Scientist: Which surface does this nanobody cover on its target, a response regulator transcription factor from an unclassified Rubrivirga?

Target sequence: MLSSPHRVFLVEDHPVMREAYAALLATEPRLVLSQSVETAEEALDALRETPCDLVLTDLRLPGMSGVDLVRRLSEERPGLPALVISAHHEEVYARRALEAGAARFLPKQGLAARLVSVILEVLDEETPEAAFIASSGG

Starting nanobody: DVQLVESGGGVVQPGGSLRLSCVASGYTSSDWVLGWYRQAPGKEREKVAHILDFGLTTYADSAKGRFTISRDESKNTVYLQMNSLRPEDTAAYYCRAFDDIDRADYWGQGTLVTVSS

Backbone model:
């Protein structure tokens, strides 16, 4: 018996990459792309009406940054995990994202091979069954 | 400098097949999307197919079941195998490489495919 898939909300301004992420998420039946938008401002508007289980955002967006988005979401939607994706490997940006409340900061290099597993890992940390299993494992 | 050179276009009858090739020269990162696009006269350029660095492929609805994108990493070449061609497939076909790390977008010069009886 399959439970409902986890809903991923994507913030990515480039249409090629929006399509690439959608295709990648579609390889995993436990995940579904519920909506994608191009800006953090659009994301804040849409998330007031759209249920989702995880937000995936690029760091560099037109207007408000992905880190700023995560900060706003930490205040407005506590408990909603957010992942920040960046071409930059700089320690400063990673620290800022995590301090703003991101569950993960992910470099784009090699991301296609890792993204689905990282999303599922984060979602398992947010479920009672996954948390119970993690606390009892050795 | 990255350069993309398409070849394999030509004139073919409906129901026929063609294989397009795109040779990339210069350098690209491993985190990029390769693809084929086409532009028919008087129409906007549209996606035909994409292939990601680990082989995940996507297709426009008009291409599904008839076209196959693939790559040969040893030759830095991307292919589009086109089967069961129809007159509406007549277009200039363009190879595209997109490197999301640098947000760099590269296009080939195009190769013409004409499907007519």
């Amino acid at each position: 018996m399959l439970s409902s898939p986890h809903r991923v909300f994507l913030v990515e301004d480039h249409p090629v990459m929006r399509e690439a992420y959608a295709a990648l998420l579609a390889t995993e039946p436990r995940l579904v792309l519920s909506q994608s938008v191009e800006t953090a401002e659009e994301a804040l508007d849409a998330l007031r009406e759209t249920p989702c289980d995880l937000v995936l955002t690029d760091l560099r967006l037109p207007g408000m940054s992905g880190v700023d988005l995560v900060r706003r979401l930490s205040e407005e939607r506590p408990g909603l995990p957010a992942l920040v994706i960046s071409a930059h490997h700089e320690e400063v940006y990673a620290r800022r994202a995590l301090e703003a409340g991101a569950a993960r900061f992910l470099p784009k290099q090699g991301l296609a091979a890792r993204l689905v597993s990282v999303i599922l890992e984060v979602l398992d940390e947010e479920t009672p069954e996954a948390a119970f299993i993690a606390s009892s494992g050795g | 400098d990255v350069q993309l050179v398409e070849s394999g276009g030509g004139v073919v009858q409906p129901g026929g097949s063609l294989r397009l090739s795109c040779v990339a020269s210069g350098y690209t990162s491993s985190d990029w999307v390769l693809g084929w696009y086409r532009q028919a006269p008087g129409k906007e350029r549209e996606k035909v197919a994409h292939i990601l660095d680990f082989g995940l492929t996507t297709y426009a609805d008009s291409a599904k079941g008839r076209f196959t994108i693939s790559r040969d990493e040893s030759k830095n070449t991307v292919y589009l195998q086109m089967n069961s061609l129809r007159p509406e497939d007549t277009a200039a076909y363009y190879c595209r490489a997109f490197d999301d790390i640098d947000r760099a977008d590269y296009w080939g010069q195009g190769t013409l495919v004409t499907v007519s009886s």

Colleague: It covers a largely hydrophobic helix face running from target Val16 to Thr27, an acidic cluster of Glu12, Asp13 and Asp58, and the stretch from Lys108 to Ala112. Numbering is sequential along each chain, with no antibody scheme. All structures and outcomes here are computed, and none is confirmed by experiment.

Scientist: With binder Val33 to Tyr and Asp100 to Asn, is the variant a weaker or stronger partner?

Colleague: Much weaker, the prediction says. In CDR1, position 33 trades target Val16 for Met17. In CDR3, Asn100 hydrogen-bonds to target Lys108 where Asp formed a salt bridge, and loses Met17. This pair alone cannot show which edit is responsible.

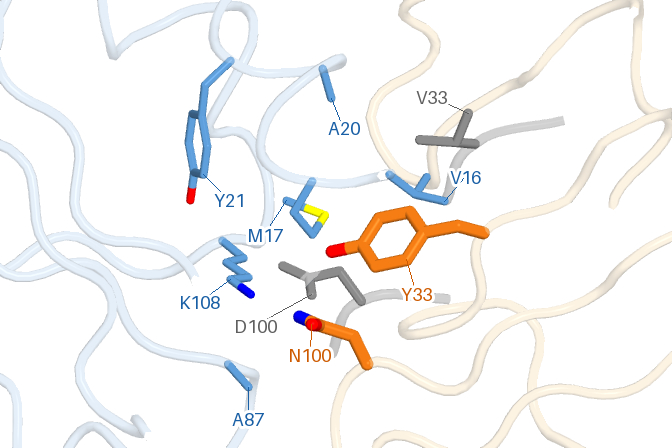
Val33 to Tyr and Asp100 to Asn near target Val16, Met17 and Lys108, with old side chains gray, new ones orange and target residues blue. Only one of the repeated predictions is pictured each time, with dashes for its possible hydrogen bonds; the description keeps to bonds found in a majority of the models.

Scientist: Does Asp100 to Asn alone reduce affinity?

Colleague: No, predicted affinity holds steady. Asn still lies against target Met17 and hydrogen-bonds to Lys108. The salt bridge goes, but so does a like charge near target Glu12, and these may cancel. The starting design stays.

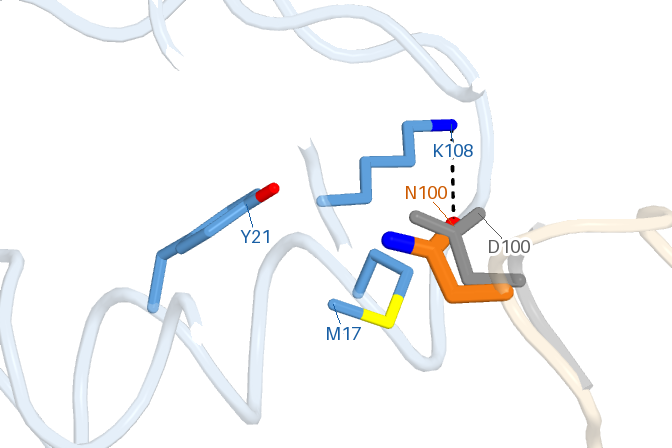
Asp100 to Asn beside target Met17, Tyr21 and Lys108.

Scientist: Relative to the start, is the variant with Leu56 to Gly and Arg103 to Gly tighter or looser?

Colleague: Far looser, as modelled, with no reliable placement on the target. CDR2's Leu56 covered target Ala23, Leu24 and Thr27, while CDR3's Arg103 formed salt bridges with the acidic cluster. Glycine offers neither hydrophobic surface nor charge, so either loss could matter.

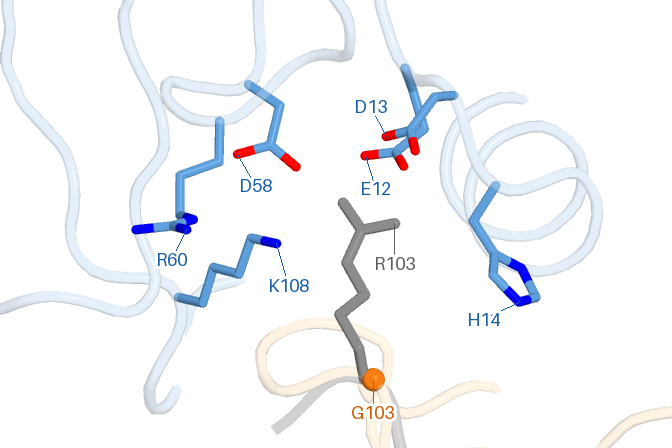
Arg103 to Gly, overlaid on the earlier design's pose, near target Glu12, Asp13 and Asp58.

Scientist: Is Val33 to Tyr by itself a weaker or stronger partner?

Colleague: Weaker in the prediction, though less so than when paired with Asn100. Valine rested on target Val16, whereas tyrosine only grazes Met17. The large ring probably fits this spot poorly.

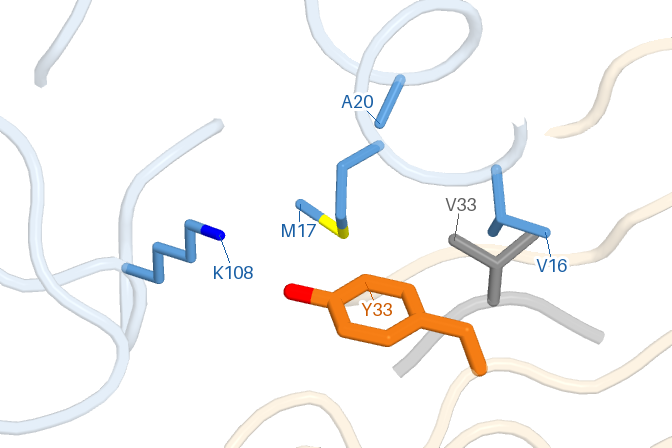
Val33 to Tyr beside target Val16, Met17 and Ala20.

Scientist: Does Phe98 to Asp reduce affinity?

Colleague: Yes, computed affinity falls sharply, and the docking becomes uncertain. This CDR3 ring lay against target His14, Val16 and Met17. A short, charged side chain is presumably ill suited to covering that mostly nonpolar patch.

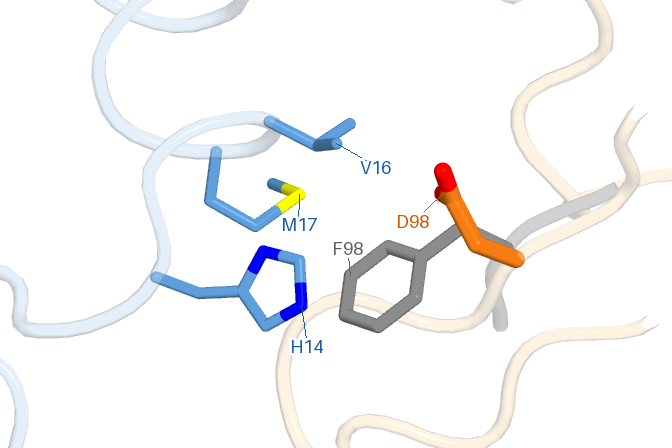
Phe98 to Asp, overlaid on the earlier design's pose, near target His14, Val16 and Met17.

Scientist: Is the variant with Val33 to Ile and Asp100 to Phe tighter or looser?

Colleague: Neither; expected affinity about matches the start. Ile33 only brushes target Val16 and Ala20. Phe100 gives up the salt bridge, keeps target Met17 and Lys108, and reaches Leu111. The edits may be harmless or may offset each other, and neither is kept.

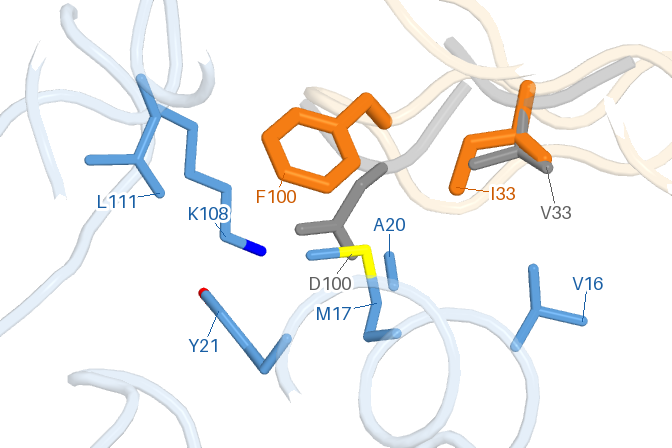
Val33 to Ile and Asp100 to Phe near target Val16, Met17, Lys108 and Leu111.

Scientist: Do Leu52 to Ser and Ile101 to Phe make a weaker or stronger partner?

Colleague: A much weaker one is predicted, without a trustworthy pose. Leu52 in CDR2 sat on target Ala20, and Ile101 in CDR3 on Ala87 and Gln109. Serine may leave a gap, or phenylalanine may crowd its site; the two are not separated.

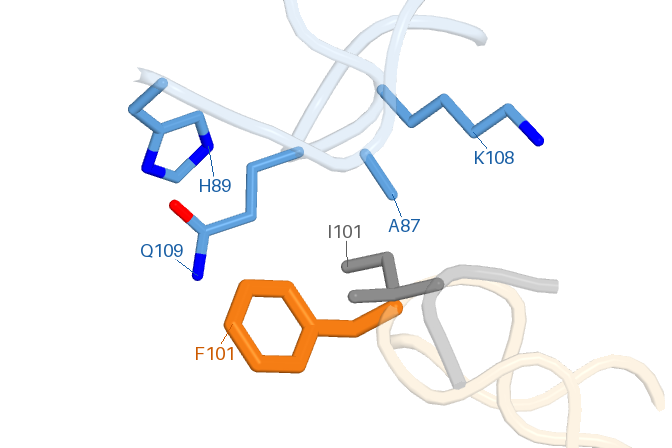
Ile101 to Phe, overlaid on the earlier design's pose, near target Ala87, His89 and Gln109.

Scientist: Does Leu56 to Glu with Asp100 to Asn reduce affinity?

Colleague: Yes, modelled affinity drops steeply. Glu56 keeps target Thr27 but loses Ala23 and Leu24, while Asn100 holds Met17 and a backbone hydrogen bond to Lys108. Asn100 made little difference alone, so suspicion falls on placing a charge against the hydrophobic helix face.

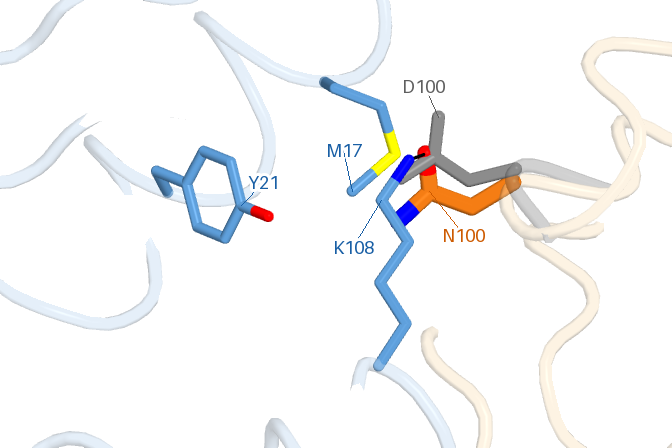
Asp100 to Asn near target Met17, Tyr21 and Lys108.

Scientist: Is the variant with Asp31 to Trp and Leu52 to Phe tighter or looser than the start?

Colleague: Tighter, by prediction, and it becomes the best design so far. Asp31 in CDR1 touched target Gln109 and hydrogen-bonded to the Gly110 backbone. Tryptophan instead lies among Met17, Tyr21, Lys108, Leu111 and Ala112. Phe52 extends its contact from target Ala20 to Glu19 and Ala23. Both rings plausibly bury more surface, though binder Leu56 lets go of target Leu24, and binder Phe98 of Val16.

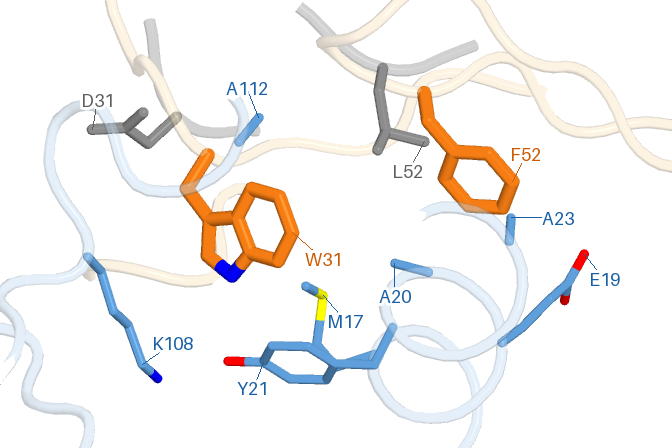
Asp31 to Trp and Leu52 to Phe near target Met17, Ala20, Tyr21 and Ala23.

Scientist: On that design, does Phe98 to Leu give a weaker or stronger partner?

Colleague: Weaker, the model suggests. Leucine keeps target His14 but swaps Met17 for Val16, and binder Ile101 slips off target Lys108. Hydrophobicity alone seems insufficient here; a flat ring may cover the patch better.

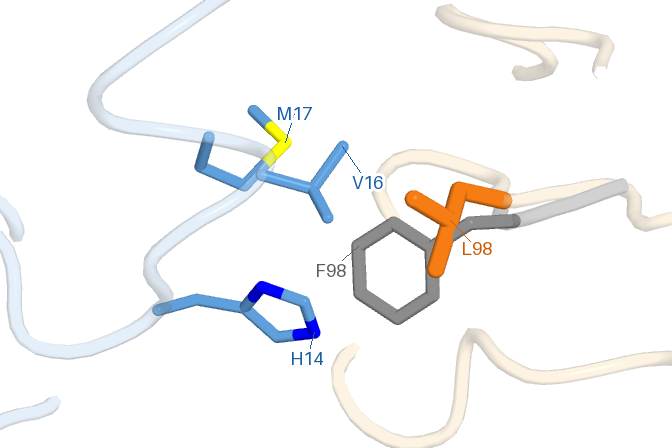
Phe98 to Leu beside target His14, Val16 and Met17.

Scientist: Do Phe98 to Tyr and Ala104 to Lys reduce affinity?

Colleague: No, predicted affinity rises, and both edits are carried forward. Tyr98 keeps the ring on target His14 and Met17, while CDR3 position 104 has no lasting contact before or after. Binder Arg103 gains contact with target Arg60 and loses its salt bridge to Glu12. These contacts do not explain the gain or assign it to either edit.

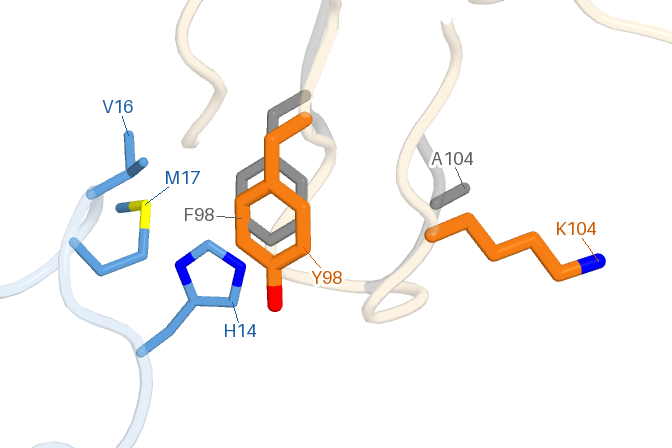
Phe98 to Tyr and Ala104 to Lys, with target His14, Val16 and Met17.

Scientist: Relative to the best design so far, is Thr28 to Ile tighter or looser?

Colleague: Tighter, as computed, so it is kept. Neither residue at this CDR1 position touches the target consistently, and binder Leu56 and Thr58 lose contact with target Ala23 and Glu19, respectively. An effect on loop shape is conceivable, but the contacts give no reason.

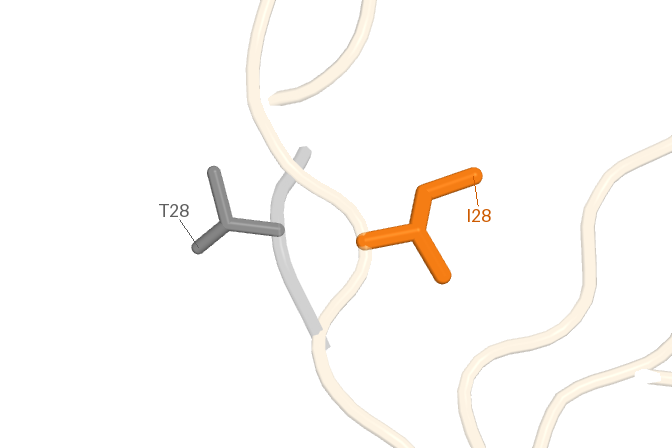
Thr28 to Ile, with no target residue close enough to be drawn.

Scientist: Do Trp31 to Asp and Phe52 to Arg make a weaker or stronger partner?

Colleague: Far weaker in the model, which finds no dependable pose. By now Trp31 also reaches target Leu24 and hydrogen-bonds to Tyr21, while Phe52 covers Glu19, Ala20 and Ala23. Replacing both rings with charged groups probably strips away much of the hydrophobic contact.

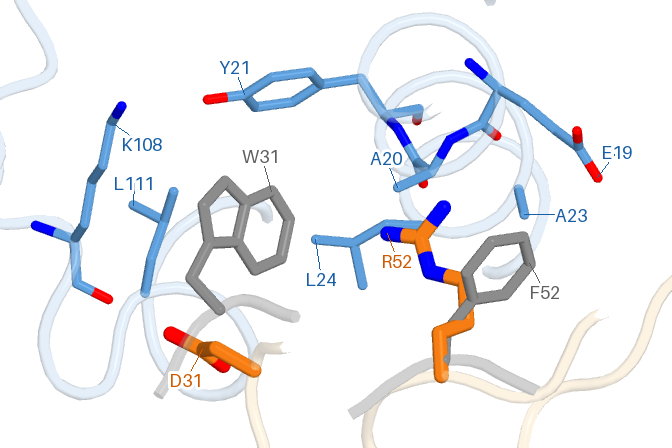
Trp31 to Asp and Phe52 to Arg, overlaid on the earlier design's pose, near target Glu19, Ala20, Tyr21 and Leu111.

Scientist: Does Trp31 to Asp alone reduce affinity?

Colleague: Yes, expected affinity decreases. Aspartate returns to target Gln109 and the Gly110 backbone, leaving the hydrophobic site, and binder Ser30 loses its own hydrogen bond to that backbone. This isolates a contribution from tryptophan. The milder drop also suggests that Arg52 added harm in the pair.

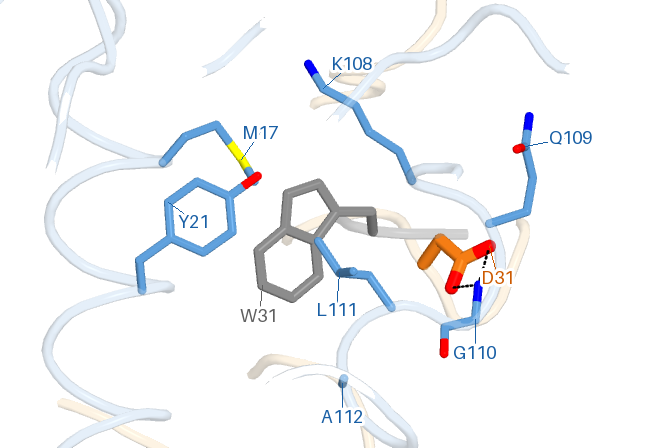
Trp31 to Asp near target Tyr21, Gln109, Gly110 and Leu111.

Scientist: Is the variant with Phe54 to Trp and Tyr98 to Ser tighter or looser?

Colleague: Looser, by prediction. In CDR2, Trp54 keeps target Ala23, Leu24 and Ala112 and adds Ala20, but Ser98 only skims His14, Val16 and Met17. Losing the ring at 98 is the likelier cause, given the results with Leu and Asp, although Trp54 is never seen alone.

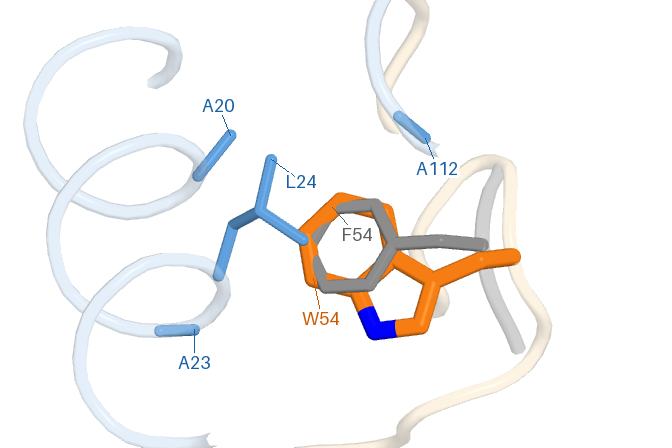
Phe54 to Trp beside target Ala20, Ala23, Leu24 and Ala112.

Scientist: Which design is best overall?

Colleague: The one carrying Thr28 to Ile, Asp31 to Trp, Leu52 to Phe, Phe98 to Tyr and Ala104 to Lys. It is predicted to bind far better than the start, with a confidently modelled interface.

Final nanobody: DVQLVESGGGVVQPGGSLRLSCVASGYISSWWVLGWYRQAPGKEREKVAHIFDFGLTTYADSAKGRFTISRDESKNTVYLQMNSLRPEDTAAYYCRAYDDIDRKDYWGQGTLVTVSS

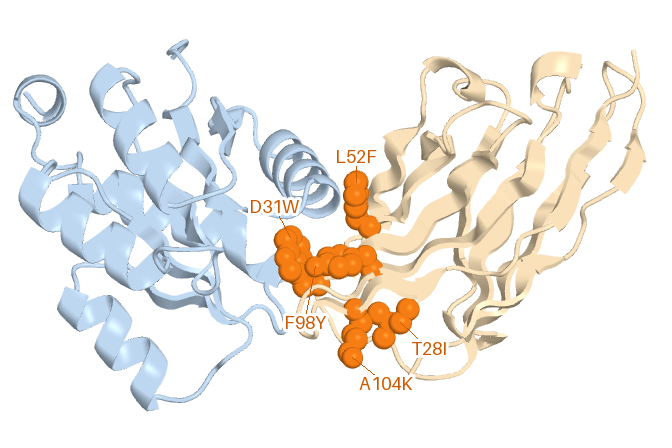
The whole final complex, with the target pale blue, the binder pale orange and side chains that differ from the start as orange spheres.

Scientist: So what does this target want from a binder?

Colleague: The predictions favor aromatic cover for its helix face: tryptophan at binder position 31, between target Met17, Tyr21 and Leu111, and Phe or Tyr at 98, over His14 and Met17. The best design also has hydrophobic side chains at 52, 54 and 56, though these are only tested in pairs.

Around them, binder Arg103 pairs with target Asp13 and Asp58, and framework Lys47 with target Glu19; neither is tested alone. Position 100 tolerates losing its charge. Ile28 helps, and Lys104 comes with a gain, both without steady contact.

The predictions argue against tyrosine in place of the compact valine at 33, against removing the rings at 31 or 98, and, more tentatively, against small or charged residues at 52 and 56.